Student: The target is an ABM domain-containing protein from Gonapodya prolifera, possibly just one domain of it: MVIRTVAVLKAKKEQAEEVGKILADGAKAVKLNEPGCIEYTLLQDKSDPAVFIFVEQWKDEAAVEAHRTAPHFIEMNKKLKGKMGGAPSIHRVEPKA

The starting design is a 63-residue minibinder: GPGNPFFNPFYAYFDDDEAVEEAKRLFLKEEPDPDPDDQPAKNRFFEIATAVYDRRQAEKAAQ

Co-folded model of the target and the binder:
């Protein structure tokens, strides 16, 4: 069964541009290297440029586990060190309509 | 370490790896096998890590 996740992430205001570049590069790596990835769309809020949203779809739980342990995902988080603000808000979701 | 699925994302939030490692040790006493999908557990960990980070920053400032 397809796994659907929405992740809402906030950068520190002064770091928003750099965070956007790091997240965009990370998203490219996910799409290139993870065959279990159906969708990995990076969005930026138009009113608050420090707010980034990932809309994700994965083939199954094994794909999610592979993503969480992927070297390129771990490396992305290393590059983000200290640049993110507020707790991440990550939601497993299902269609309501 | 940084590869743990539950803890790995939190290294992005604190410019102090030791604060995250100390918070991990404290959190694992409460929750030995945290579920990466458990948002309340992530919120609790973030609270602990923030408190550890703030204490460590205050200690550094006092030196």
């Amino acid at each position: 069964m397809v796994i659907r996740t929405v992740a809402v992430l906030k950068a520190k205001k002064e770091q928003a541009e750099e965070v956007g570049k790091i997240l965009a590069d990370g998203a490219k790596a996910v799409k290139l290297n993870e065959p279990g990835c159906i969708e990995y769309t990076l969005l930026q809020d138009k009113s608050d440029p420090a707010v980034f949203i990932f809309v994700e779809q994965w083939k199954d739980e094994a794909a999610v586990e592979a993503h969480r342990t992927a070297p390129h995902f771990i490396e992305m988080n290393k590059k983000l060190k200290g640049k993110m603000g507020g707790a991440p808000s990550i939601h497993r979701v299902e269609p309501k309509a | 370490g940084p590869g743990n699925p539950f803890f790995n994302p939190f290294y992005a939030y604190f410019d102090d790896d030791e604060a995250v490692e100390e918070a991990k040790r404290l959190f694992l006493k409460e929750e030995p096998d945290p579920d990466p999908d458990d948002q309340p557990a992530k919120n609790r960990f973030f609270e602990i890590a923030t408190a550890v980070y703030d204490r460590r920053q205050a200690e550094k400032a006092a030196q």

Where does it sit?

Tutor: It lies across the target's loop from K81 to P88 and the neighbouring helices and strands. Binder A12 hydrogen-bonds to the loop backbone, Y13 rests against target M84 and P88, and Q39 bonds to the backbone of target P88 and I90. Binder D17 forms a salt bridge with target K81, and D37 with R68 and R92. The structures and binding effects are model predictions, so experiments might show something different.

Mutations are always in the binder, and any residue numbered above 63 belongs to the target.

Student: What does A12R+Y13M do?

Tutor: The candidate ranks far lower, with no reliable placement on the target. A12 sits against target L80, where arginine may not fit, and methionine lacks the ring that Y13 lays on the loop. Either could be responsible.

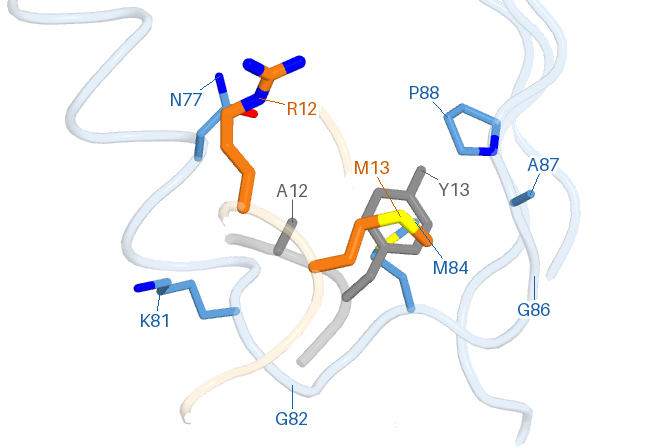
Y13M and A12R near target N77, K81, M84 and P88, with old side chains gray, new ones orange and target residues blue. Here and below, any dashes link polar atoms that lie close in one sampled model; the text follows the consensus of the predictions, so the two can differ.

Student: And A12F+Y13V+D15S?

Tutor: Predicted affinity is much lower, and the binding position is again uncertain. D15 only grazes target K81 and G82, so I suspect the bulk added at 12 or the ring lost at 13.

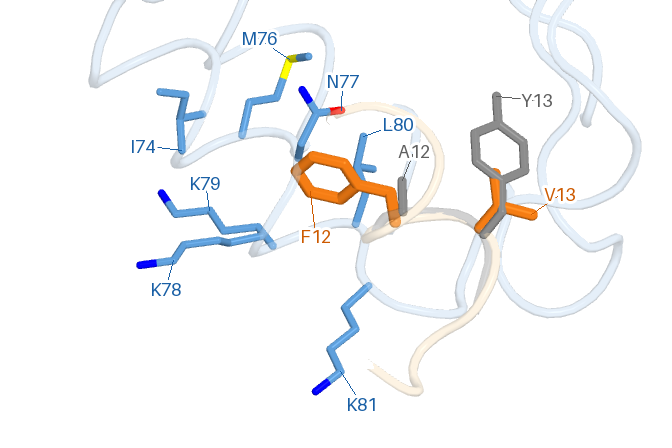
A12F and Y13V laid onto the earlier design's pose, near target N77, L80 and K81.

Student: What about Y13W+F14Y?

Tutor: It ranks lower. W13 reaches the target's L9 and L80 and hydrogen-bonds to N77, while Y14 loses F14's faint contact. The binder shifts, and A12 gives up L80 and its bond to G82. The new contacts apparently cannot repay that displacement.

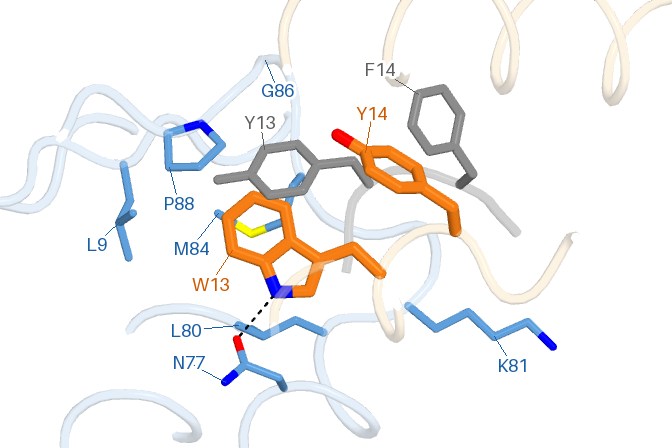
Y13W and F14Y with target L9, N77, L80, M84 and P88.

Student: How does N8F+Q39T fare?

Tutor: Far lower in predicted affinity, with no dependable pose. Threonine may be too short to make Q39's backbone bonds to target P88 and I90. Phenylalanine could also crowd the target helix that N8 only skims.

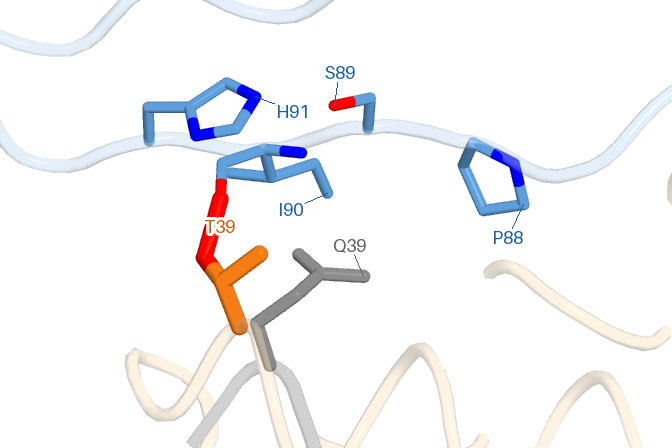
Q39T beside target P88, S89, I90 and H91.

Student: What happens with F46Y?

Tutor: The ranking is about unchanged. The ring still covers target G86 and A87, and the new hydroxyl bonds to the G86 backbone, perhaps merely replacing a bond to water. The starting design stays.

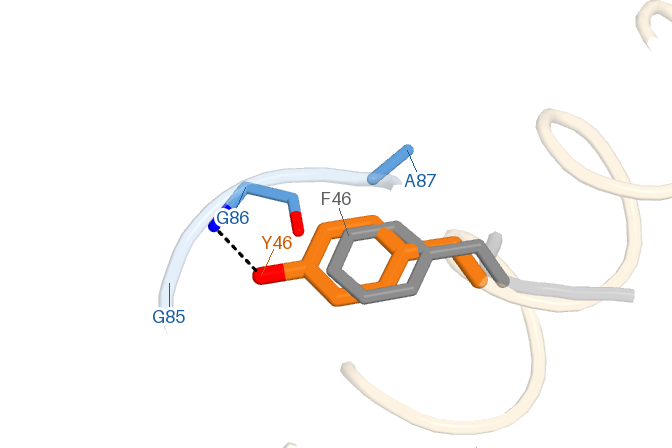
F46Y beside target G85, G86 and A87.

Student: And K42I?

Tutor: Predicted affinity is higher, making this the best design so far. Lysine hardly reaches target I90, whereas isoleucine nestles against both P88 and I90, a nonpolar patch that plausibly suits it. Elsewhere, P5 meets target T69, N8 bonds to the R68 backbone, and A12 gains side-chain contact with M84.

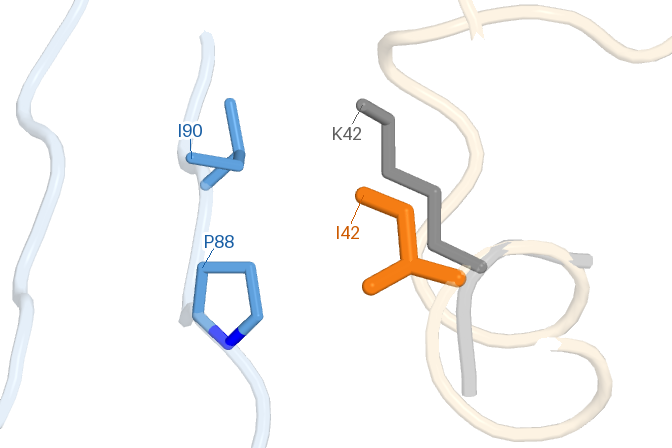
K42I beside target P88 and I90.

Student: With I42 carried forward, what does F14I do?

Tutor: It ranks much lower. Neither side chain makes much target contact, but A12 loses its backbone bonds to target K83 and M84. F14 may help shape the binder so that A12 lines up with the loop.

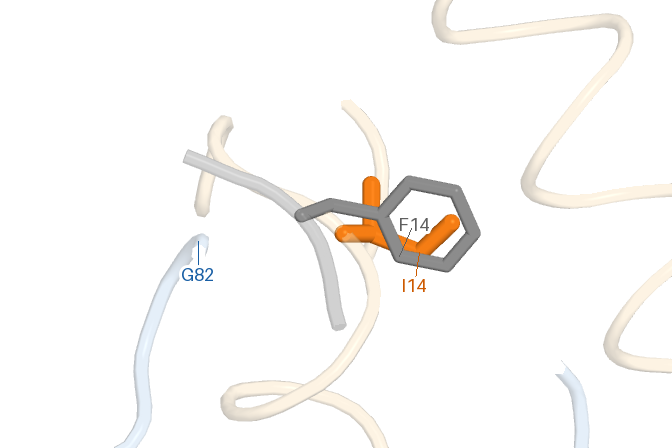
F14I near target G82.

Student: What about N8G+F10R+Y11W?

Tutor: Predicted affinity falls steeply. G8 loses the bond to target R68, R10 leaves P88, and the previously peripheral position 11 takes over that contact. A12 also loses L80 and its bond to G82, suggesting that the first helix is seated less well.

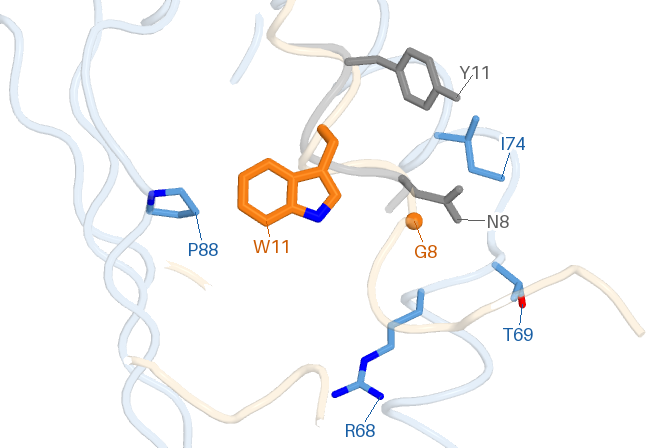
Y11W and N8G with target R68, T69, I74 and P88.

Student: How does N4H+P9R+F46Y compare?

Tutor: This candidate ranks higher and becomes the best design so far, with all three mutations kept. Position 4 has no lasting target contact either way, and Y46 again bonds to G86. Position 9 trades target F73 for I90, despite bringing its positive charge near R68. Since F46Y alone made little difference, R9's long side chain is a plausible contributor, but it is not isolated.

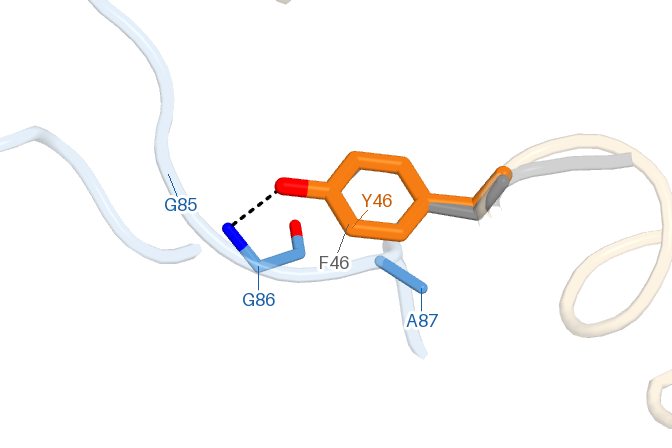
F46Y with target G85, G86 and A87.

Student: And P5V+I42Y?

Tutor: Its predicted affinity is far lower. V5 keeps target R68 but loses T69, and Y42 keeps I90 but loses P88. Tyrosine may be too bulky for that patch, though losing the proline could matter too.

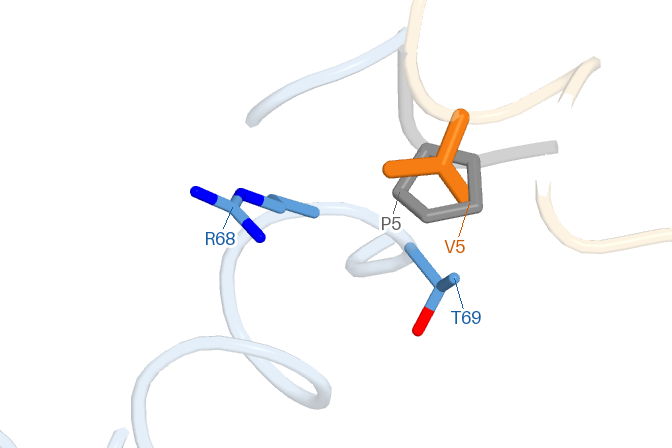
P5V beside target R68 and T69.

Student: What comes of Y11E+D17E?

Tutor: It ranks about level, so neither is kept. E11 rests against target N77, which tyrosine only brushes, and E17 preserves the salt bridge to K81. Either acid seems to serve at 17.

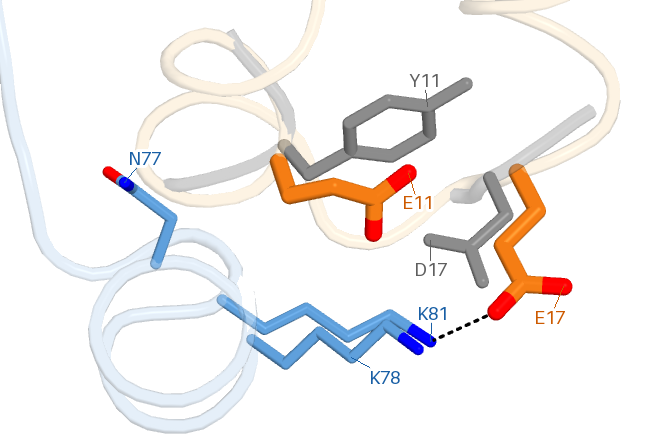
Y11E and D17E near target N77, K78 and K81.

Student: And N43D?

Tutor: Predicted affinity is essentially the same, and N43 stays. Both side chains only graze target A87, so the added charge probably has little to interact with.

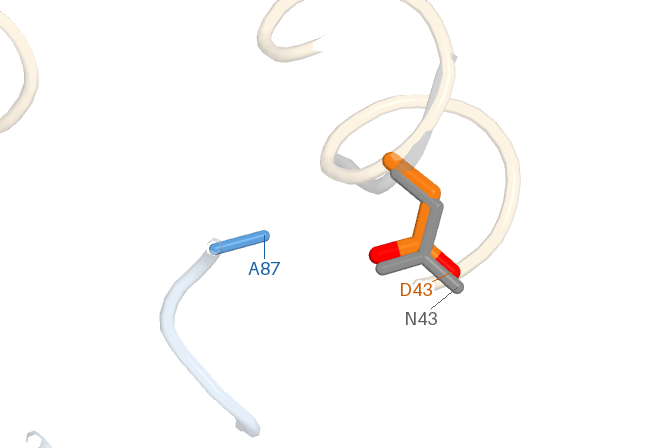
N43D near target A87.

Student: What does R9Q+P36D do?

Tutor: The pair ranks lower. Q9 removes the like-charge pairing with target R68 but has only a faint hold on I90. D36 still touches R68 and now lies near the target's negative E65. Lost packing or new repulsion could explain the drop.

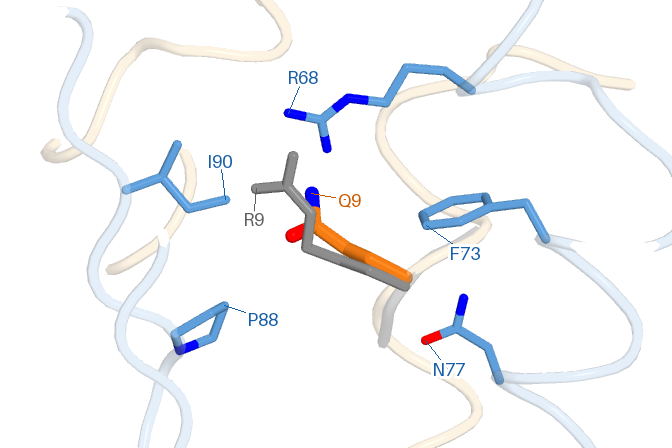
R9Q among target R68, F73, N77, P88 and I90.

Student: What about N8F+R9Q+I42F?

Tutor: Predicted affinity is far lower, and no trustworthy pose emerges. Phenylalanine cannot make N8's side-chain bond to target R68, glutamine shortens the reach toward I90, and F42 may crowd P88 and I90. Their effects cannot be separated.

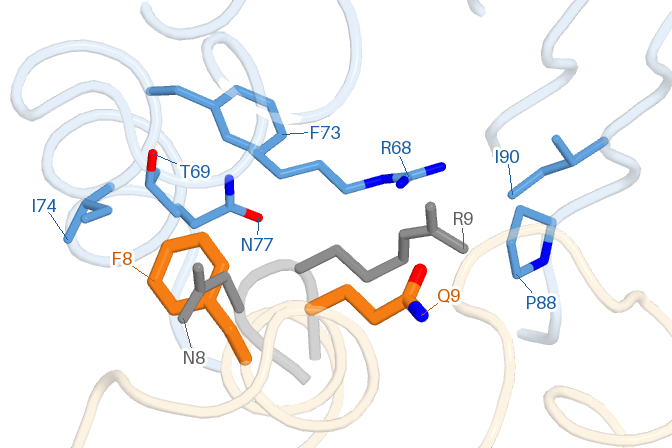
N8F and R9Q near target R68, I74, P88 and I90.

Student: And P36E alone?

Tutor: It ranks lower, even though glutamate keeps the contact with target R68 and adds a salt bridge to it. The contacts don't explain this. Proline's rigidity may help position the binder loop carrying D37, which would also fit the P36D candidate.

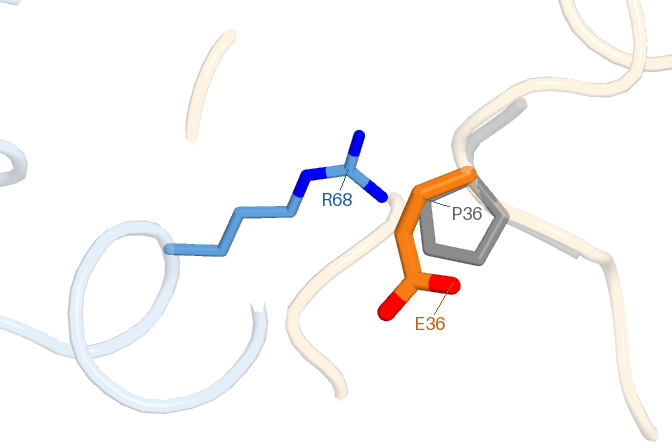
P36E beside target R68.

Student: How about Y13V alone?

Tutor: Predicted affinity goes down. Valine retains target G86 but loses M84 and P88, while N8 loses its hold on R68 and I74. Tyrosine's ring appears to span the loop in a way valine cannot.

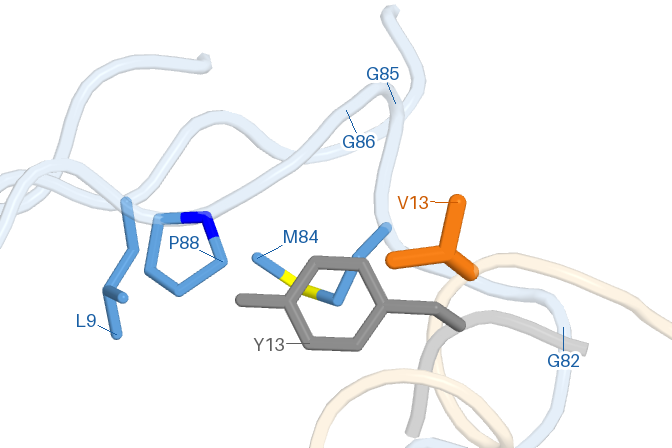
Y13V near target M84, G85, G86 and P88.

Student: What happens with Y13W+I42L+N43H?

Tutor: That candidate ranks far lower. W13 reaches the target's L9 and bonds to the G86 backbone, and H43 settles against A87. However, L42 loses P88, P5 loses T69, and N8 loses I74. Exact fit seems to matter more than added bulk.

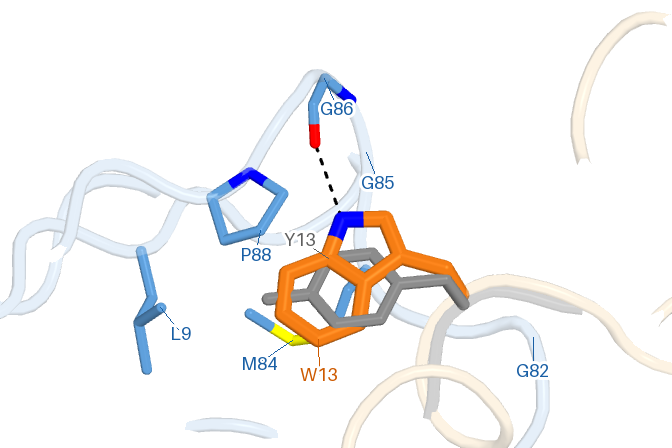
Y13W with target L9, M84, G85, G86 and P88.

Student: And G1N+P2L?

Tutor: Predicted affinity is higher, so this is now the best design so far. Neither new residue holds a consistent target contact. Position 2 even loses target I74, while P5 loses R68 and F10 loses P88. The contacts leave the gain unexplained.

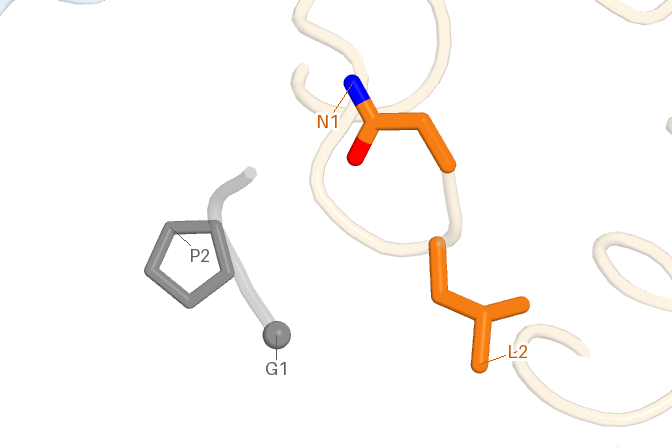
P2L and G1N, with the old binder laid onto the new pose and no target residue close enough to draw.

Student: What does N8E+R9N+D17S do?

Tutor: It ranks much lower. E8 keeps target I74 but loses the bond to the R68 backbone, probably because a carboxylate cannot donate a hydrogen bond. N9 exchanges I90 for a bond to N77, and S17 reduces the K81 salt bridge to a hydrogen bond. All three could contribute.

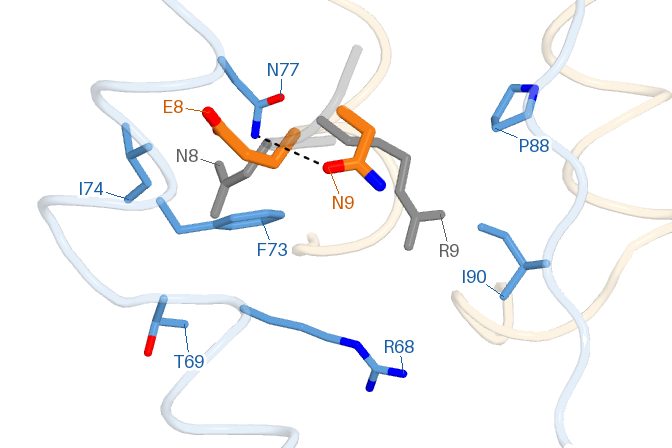
N8E and R9N near target R68, I74, N77 and I90.

Student: Which design is best overall?

Tutor: The one carrying G1N+P2L+N4H+P9R+K42I+F46Y, which ranks far higher than the start and has a confidently predicted interface: NLGHPFFNRFYAYFDDDEAVEEAKRLFLKEEPDPDPDDQPAINRFYEIATAVYDRRQAEKAAQ

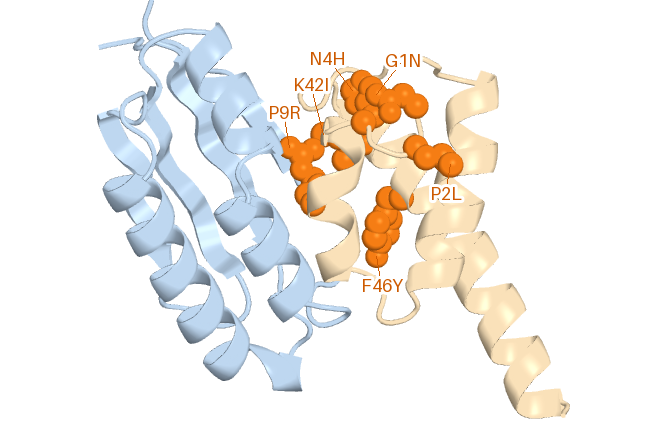
The whole final complex, with the target pale blue, the binder pale orange and side chains that differ from the start as orange spheres.

Student: So what does this target want from a binder?

Tutor: The predictions favor a close fit to its loop. That means a small residue at binder position 12, with its backbone bonded to target N77 and G82 through M84, tyrosine at 13 across M84, G86 and P88, and phenylalanine at 14, apparently as support. The target's P88 and I90 patch suits isoleucine at 42, with Q39 bonding to its backbone and R9 alongside. Either phenylalanine or tyrosine at 46 covers G86 and A87.

Around the edges, the favored design has N8 bonding to the R68 backbone, P5 against T69, an acid at 17 for K81, and P36 beside D37, which pairs with R68 and R92. Positions 11 and 43 seem more tolerant.

The predictions argue against valine at 13, isoleucine at 14 and glutamate at 36. Bulky residues at 12, aromatic rings at 8 or 42 and tryptophan at 13 also look unfavorable, though they appear only in combinations. An extra hydrogen bond or salt bridge does not by itself raise predicted affinity.